An aspartate in a helix of the head-tail adaptor protein from Aurantimonadaceae, with a glutamate beside it and a strand nearby, marks the site addressed by this nanobody. All structures and outcomes described here are computational predictions, and none has been confirmed by experiment.

The target sequence is: MKPRAAYRRLFSRGGRRVSIERRVANADPMRVEGVRARIREATDEEIAGGIRSTERRVLILAEDVPAGMLPLVTDDAVLVDGLRMTFTQRPDDQTHRDGEMLLAIAGVVSSA

The starting nanobody is: EVQLVESGGGLVQPGGSLTLSCAASGFTLGSYDNAWYRQAPGKKRELVAGIISSGALLYMDSVKGRFTISRDNAKNSVYLQMNSLRAEDTAVYYCATFDSSGNLGKPSDAKLWGQGTLVTVSS

The predicted pose of the binder on its target:
């Protein structure tokens, strides 16, 4: 199975469609919709390790993110379930790769 | 030959609607990222909306909720449905294509532009 197809399959169960928004100083914000993502609450172990119980872990299918919004950065927002949650630190775009092909982006988001 | 052709522009009253079409010939449009740009007199060409090859949709906040971008792969076309039009939407609207490494937000990254279609919103 090709790497992109394998990752699409990982998001076919339990995933959801989210929006990602980038606010740029003195410019109209950009918002991408229909981005496949997996979202979960922090585990008790993660909370013990410093993640707040109000934070959520997200995994984002990279092929749904326009190249102009990559890399995702701190303060980029994930919009889901009527909430706007921002990345609390730079999202991880290194772990989910096949060579130089970015497959998924992992991060921690929190409501403002 | 490879080209993009916009159509559907015209004169419309504030609050009105228009649908713009962009037909591609000589290549498969759905293999690329596609964007609508607009240029008002005296202004820089600005991004309005995009659709990436995966089907994800991009909107600038000023048009979110009023404009809808879509793609019909069978017709090799991209559309911009514009509702609740305002005077500030008056511009020439351009269709553009980008390869997957290209930045939709940078006009200089476009591989191809259409000729433009004029939208005038005036009472």
């Amino acid at each position: 199975m090709k790497p992109r197809a394998a990752y699409r399959r990982l998001f076919s169960r339990g995933g959801r469609r989210v929006s990602i928004e980038r606010r740029v100083a003195n410019a109209d914000p950009m918002r991408v919709e229909g981005v496949r993502a997996r979202i979960r609450e922090a585990t008790d172990e993660e909370i013990a390790g410093g993640i707040r119980s109000t934070e959520r872990r997200v995994l984002i299918l990279a092929e749904d993110v326009p190249a102009g919004m990559l890399p995702l950065v701190t303060d980029d927002a994930v919009l889901v379930d009527g909430l706007r949650m921002t990345f609390t630190q730079r999202p991880d775009d290194q772990t989910h790769r096949d060579g130089e092909m970015l497959l998924a982006i992992a991060g921690v988001v929190s409501s403002a | 030959e490879v080209q993009l052709v916009e159509s559907g522009g015209g004169l419309v009253q504030p609050g009105g609607s228009l649908t713009l079409s962009c037909a591609a010939s000589g290549f498969t449009l759905g293999s690329y990222d596609n964007a609508w740009y607009r240029q008002a007199p005296g202004k820089k060409r600005e991004l309005v909306a995009g659709i990436i090859s995966s089907g994800a949709l991009l909107y600038m906040d000023s048009v979110k909720g009023r404009f809808t971008i879509s793609r019909d792969n069978a017709k090799n076309s991209v559309y911009l449905q514009m509702n609740s039009l305002r005077a500030e939407d008056t511009a020439v609207y351009y269709c553009a294509t980008f390869d997957s490494s290209g930045n939709l937000g940078k006009p200089s990254d476009a591989k191809l532009w259409g000729q433009g279609t004029l939208v005038t919103v005036s009472s």

Residues are numbered sequentially along each chain, not by an antibody scheme. The aspartate, target Asp64, meets Ile52, Ser54 and Ala56 of the binder's CDR2. Binder Leu57 and Tyr59 pair backbone to backbone with the target strand at Glu33 and Arg31, and the framework residues that follow reach target Asp28 and its neighbours. In CDR3, Asn103 rests against target Gly68. Each mutant is made from, and compared with, the best design so far, called the template.

The first mutant combines Ser54→Arg with Ser100→Gly. Ser54 hydrogen-bonds to target Asp64 and the backbone of Glu63, while Ser100 in CDR3 only grazes target Ala67. As long as both mutations are included, the binder is predicted to underperform the template by a wide margin. No reliable binding geometry emerges. Arginine may be too long to replace serine's close hydrogen bonds, but this pair cannot separate the two effects.

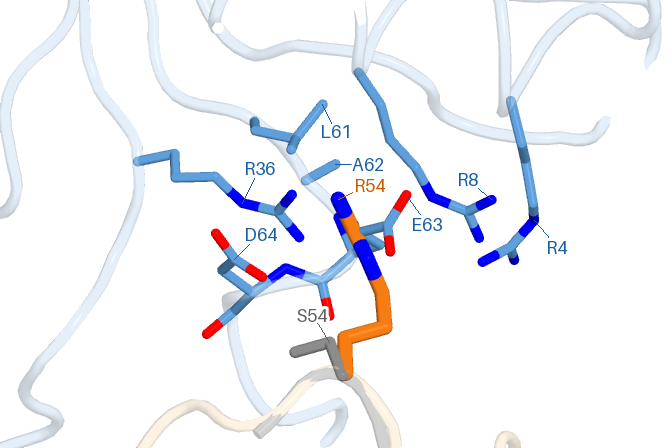
Ser54→Arg is overlaid on the template's pose near target Arg36, Glu63 and Asp64, with the old side chain gray, the new one orange and target residues blue. Each close-up shows one of several predicted models, with close polar atoms joined by dashes; the discussion ignores those that don't recur across predictions.

Leu57→Ile alters a CDR2 residue whose backbone bonds to that of target Glu33. After this mutation, the predicted affinity is much lower, and the binder's placement becomes uncertain. A backbone contact does not explain such sensitivity, although moving the side-chain branch closer to the main chain might disturb the local conformation.

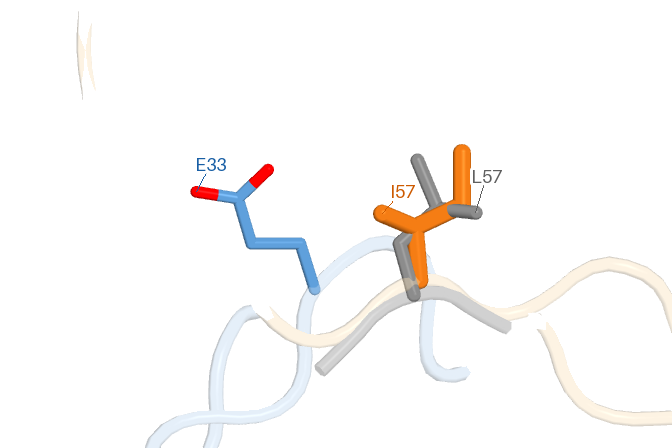
Leu57→Ile is shown beside target Glu33.

Ser101→Met lengthens a CDR3 residue that lightly touches target Ala67. If the binder is edited this way, it is expected to bind far less strongly. The mutant has no dependable pose, and the original contact is too slight to account for the loss.

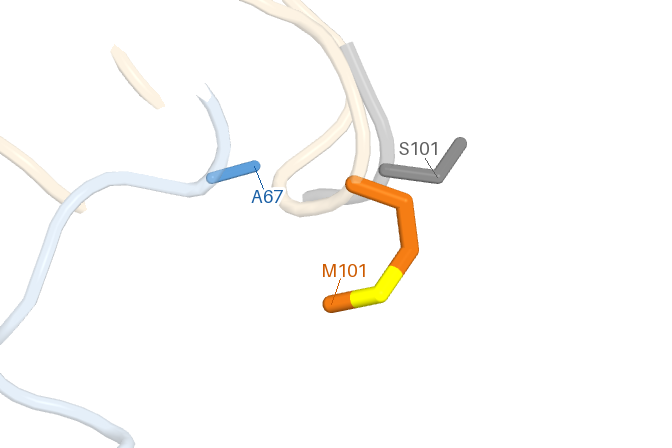
Ser101→Met is overlaid on the template's pose near target Ala67.

Ser53→Ile places a hydrophobic side chain at a CDR2 position with no persistent target contact. The mutation greatly improves predicted binding, and this mutant becomes the template. Isoleucine makes no persistent contact either, so the benefit may be indirect, perhaps a steadying of the loop between binder Ile52 and Ser54.

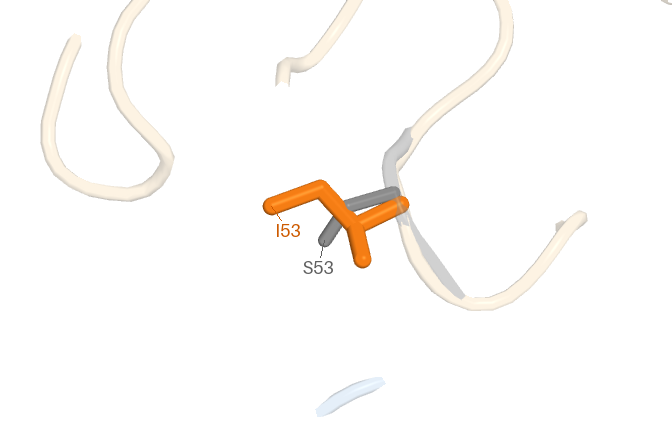
Ser53→Ile is shown with no target residue close enough to draw.

Leu57→Thr puts a small polar residue at the position that pairs with the backbone of target Glu33. With this mutation included, the binder is predicted to fall far short of the template, and no clear pose is found. Threonine shares isoleucine's branch at the β-carbon, which suggests that shape matters here more than polarity.

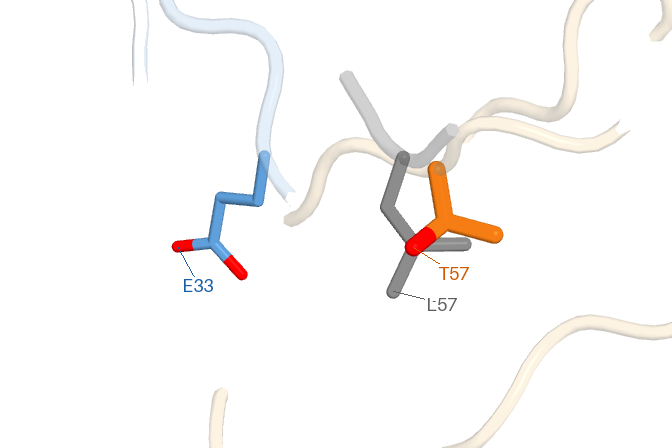
Leu57→Thr is shown beside target Glu33.

Ser54→Arg, now made alone, replaces the hydroxyl-bearing residue that bonds to target Glu63 and Asp64. After the mutation, the computed affinity is much lower, and the complex is poorly defined. Arginine is therefore damaging without any change at position 100. Its charge would seem to suit two acidic partners, but it probably cannot fit where serine does.

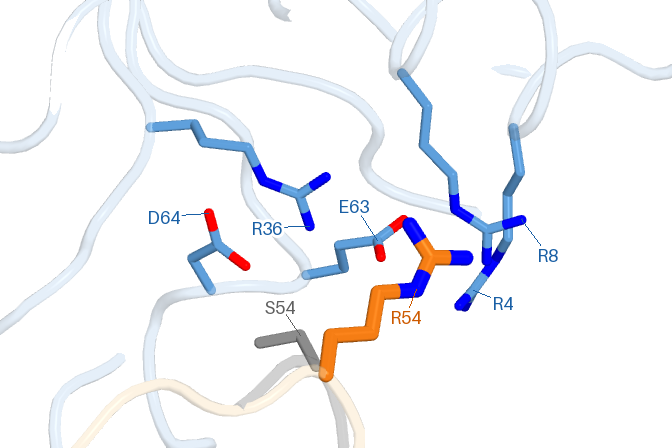
Ser54→Arg is overlaid on the template's pose among target Arg4, Arg8, Arg36, Glu63 and Asp64.

Leu58→Tyr changes a CDR2 side chain that lies against target Met30 and Val32. If the binder carries this mutation, it is expected to bind much less strongly. The mutant cannot be placed with confidence. The hydrophobic patch plausibly accommodates leucine but not a longer, rigid ring with a polar tip.

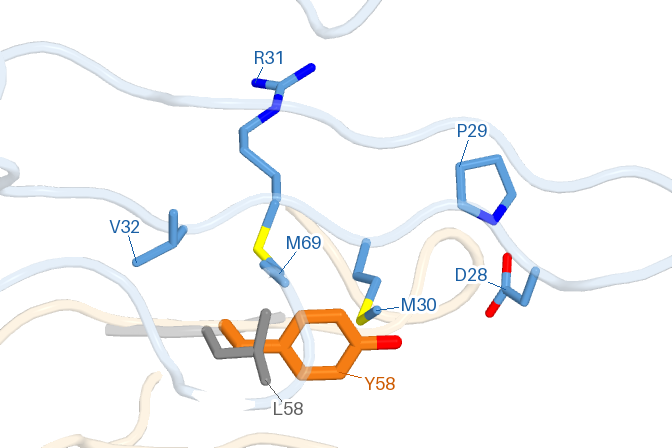
Leu58→Tyr is overlaid on the template's pose near target Met30, Arg31 and Val32.

Ile52→Val trims one carbon from a side chain nestled against target Asp64 and Pro66. The mutation sharply weakens predicted binding and leaves no trustworthy pose. Although the exchange is conservative, isoleucine's full length may be needed to pack against the proline ring.

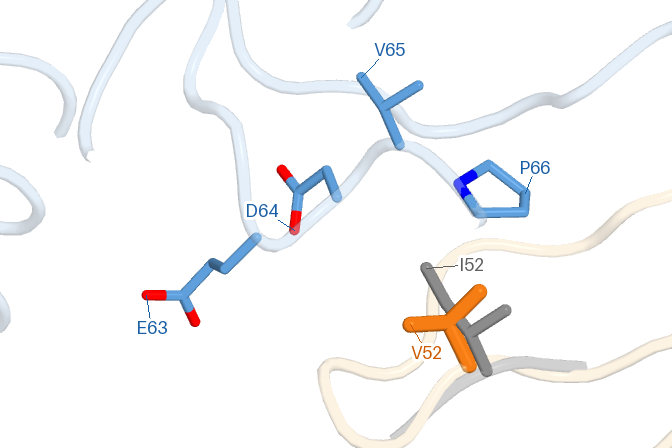
Ile52→Val is shown with target Glu63, Asp64, Val65 and Pro66.

Gly102→Thr adds a side chain where CDR3 brushes target Ala67. As long as it is included, the binder is predicted to outbind the template, so the mutation is carried forward with Ile53. Threonine makes only glancing contact with target Ala67 and Gly68. It may help mainly by restricting a loop that glycine leaves flexible.

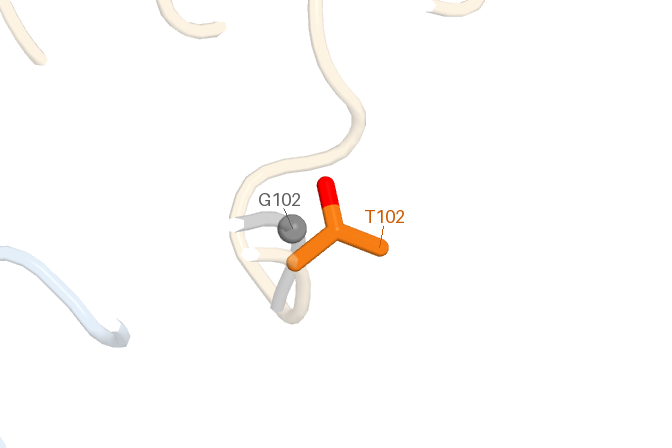
Gly102→Thr is shown with no target residue within drawing range.

Ala56→Arg introduces a long cation where a CDR2 methyl group sits against target Asp64. After this mutation, the modelled affinity is far lower, with no well-defined complex. A salt bridge to the aspartate is conceivable, but the space occupied by alanine is probably too tight for arginine.

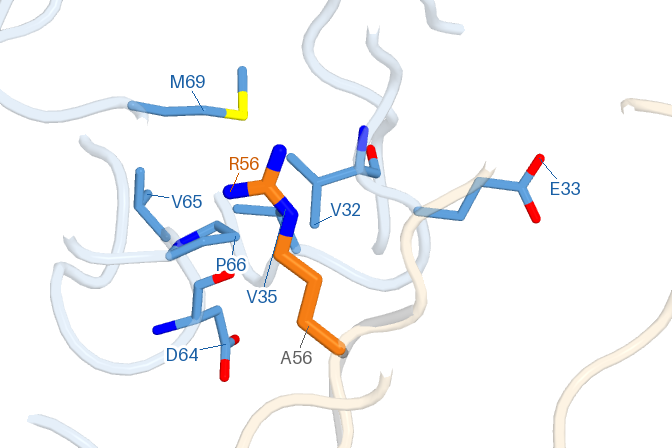
Ala56→Arg is overlaid on the template's pose near target Val32, Val35, Asp64 and Pro66.

Leu57→His and Ser101→Phe are made together, at residues that respectively bond to the backbone of target Glu33 and graze target Ala67. If the binder receives both, it is expected to bind much less strongly. A pose persists, in which His57 keeps the backbone bond and adds a hydrogen bond and packing with Glu33. Phe101 bonds backbone to backbone with target Gly68, and binder Leu104 reaches target Met30. However, binder Tyr59 loses its backbone bond to target Arg31, and binder Met60 leaves target Asp28. The new contacts apparently fail to make up for disturbed strand pairing, though neither mutation can be blamed alone.

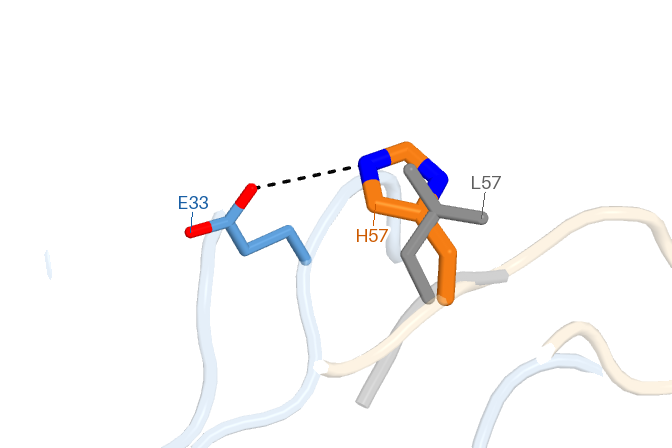
Leu57→His is shown beside target Glu33.

Tyr59→Lys is paired with Ser101→Thr. Tyr59 bonds to the backbone of target Arg31 and leans on Glu33, while Ser101 skims target Ala67. The pair improves predicted binding, and both mutations enter the template. Lys59 preserves tyrosine's contacts and adds a salt bridge to Glu33, whereas Thr101 touches Ala67 as lightly as before. Binder Met60 loses contact with target Met30, and binder Asp61 loses both a hydrogen bond and a like-charge encounter with target Asp28. The salt bridge is a plausible source of the gain, but this mutant does not isolate it.

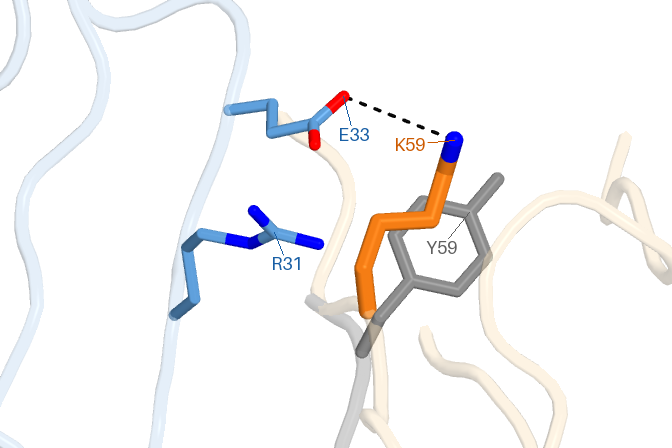
Tyr59→Lys is shown with target Arg31 and Glu33.

Ala56→Asp puts a carboxylate on the residue that abuts target Asp64. With this mutation present, the binder is predicted to trail the template badly, and its position is unresolved. Repulsion from Asp64 is a likely contributor. Since arginine also fares poorly here, limited room may be the common cause.

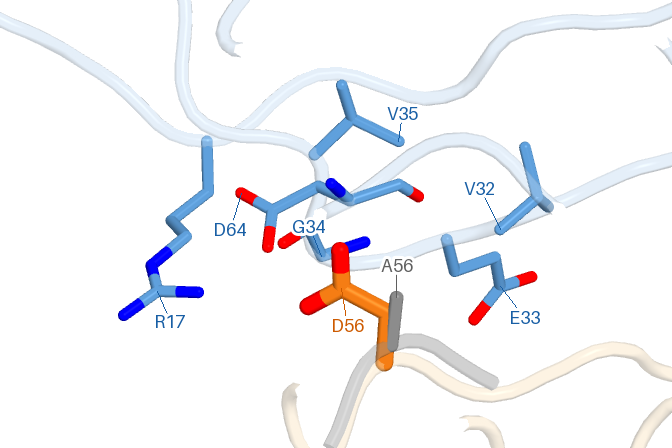
Ala56→Asp is overlaid on the template's pose near target Glu33, Gly34 and Asp64.

Ile52→Asn and Lys59→Tyr replace, respectively, the side chain packed against target Asp64 and Pro66 and the one forming a salt bridge with target Glu33. After both mutations, the computed affinity is much lower, and no convincing pose remains. Earlier templates dock with Tyr59, so suspicion falls mainly on lost hydrophobic packing at position 52, although asparagine is not tested alone.

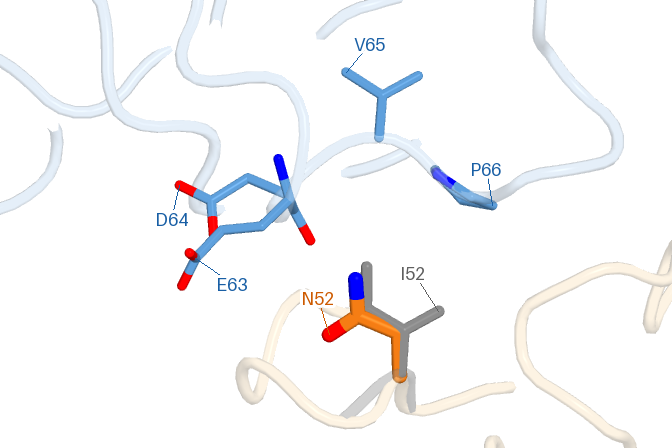
Ile52→Asn is overlaid on the template's pose near target Asp64 and Pro66.

Thr102→Leu enlarges a CDR3 residue in faint contact with target Ala67 and Gly68. If the binder is changed in this way, it is expected to bind far less strongly. Leucine still brushes both residues, and now target Pro66 as well, so the contacts do not explain the drop. The loop may prefer threonine's compact shape or its hydroxyl.

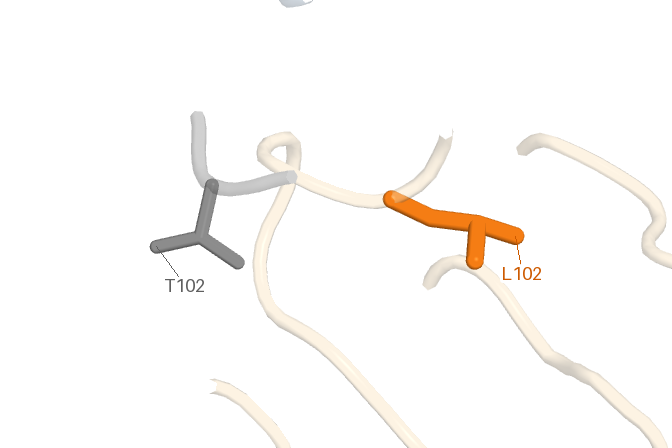
Thr102→Leu is shown with the template overlaid on the mutant's pose and no target residue near enough to draw.

Ser54→Val and Lys59→Arg change the hydrogen-bond partner of target Glu63 and Asp64 and the salt-bridge partner of target Glu33. Together they greatly weaken predicted binding, leaving no reliable geometry. Arginine conserves the charge, whereas valine removes the hydroxyl, so position 54 is the likelier cause, but the two effects are not separated.

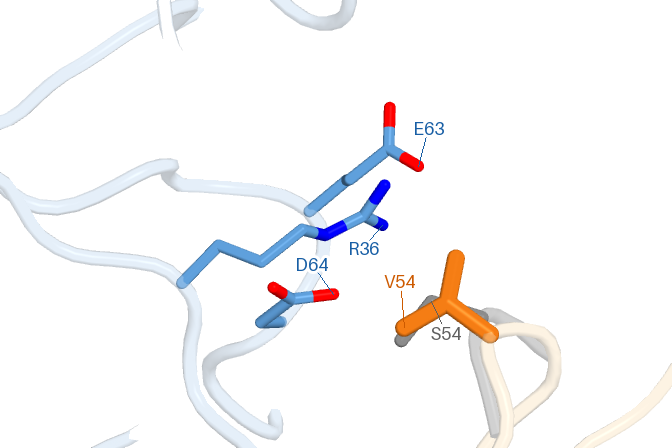
Ser54→Val is overlaid on the template's pose near target Arg36, Glu63 and Asp64.

Leu104→Phe installs an aromatic ring where CDR3 just reaches target Pro66. As long as it is included, the binder is predicted to underperform the template. Phenylalanine packs more fully against the proline, but binder Leu58 loses its contact with target Val32. The added bulk may shift the binder at the expense of its fit along the strand.

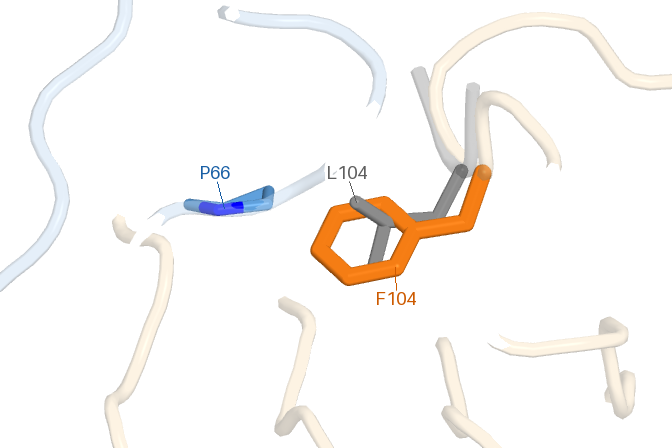
Leu104→Phe is shown beside target Pro66.

Thr101→Ser restores the starting residue at a position that grazes target Ala67. After this mutation, the predicted affinity is about the same, and the template keeps threonine. Serine makes the same light contact. Their equivalence points to Lys59 as the source of the earlier gain from Tyr59→Lys with Ser101→Thr.

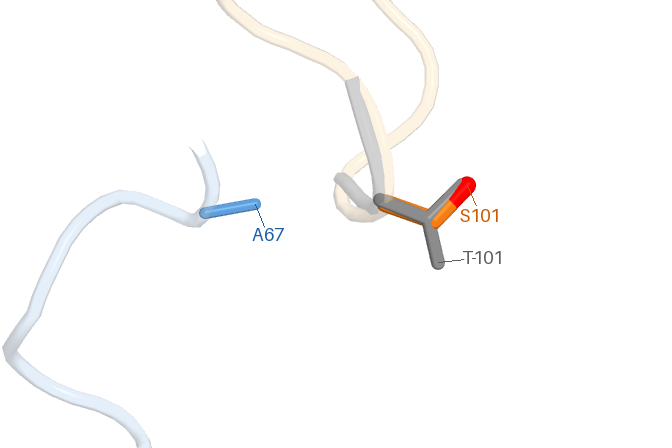
Thr101→Ser is shown beside target Ala67.

The best design overall carries Ser53→Ile, Tyr59→Lys, Ser101→Thr and Gly102→Thr. It is predicted to bind far better than the starting nanobody, and its interface is modelled with confidence.

Its sequence is: EVQLVESGGGLVQPGGSLTLSCAASGFTLGSYDNAWYRQAPGKKRELVAGIIISGALLKMDSVKGRFTISRDNAKNSVYLQMNSLRAEDTAVYYCATFDSTTNLGKPSDAKLWGQGTLVTVSS

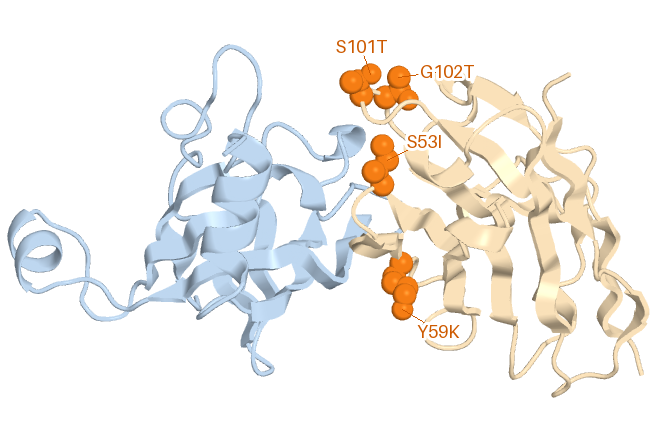
The whole final complex is shown with the target pale blue, the binder pale orange and the side chains that differ from the start as orange spheres.

Against this target, the predictions favor a binder whose CDR2 fits both the acidic helix and the adjacent strand. At the helix, they favor isoleucine at binder position 52 against target Asp64 and Pro66, a small hydrogen-bonding serine at 54, and a compact alanine at 56. Along the strand, they favor leucines at 57 and 58, intact backbone pairing with target Arg31 and Glu33, and lysine at 59 to complement the charge of Glu33. Framework Asp61 forms a salt bridge with target Arg31, framework Ser62 bonds to target Asp28, and CDR3 Asn103 rests on target Gly68, although none of these is varied.

Binder positions with little or no contact also matter, with isoleucine preferred at 53, threonine at 102, and either serine or threonine at 101. The predictions disfavor arginine at 54 or 56 despite the nearby acids, aspartate at 56, a shorter side chain at 52, β-branching at 57, and the bulkier replacements tried at 58, 101, 102 and 104. They also argue against adding contacts at the edge of the site when the cost is a poorer fit between CDR2 and the target strand.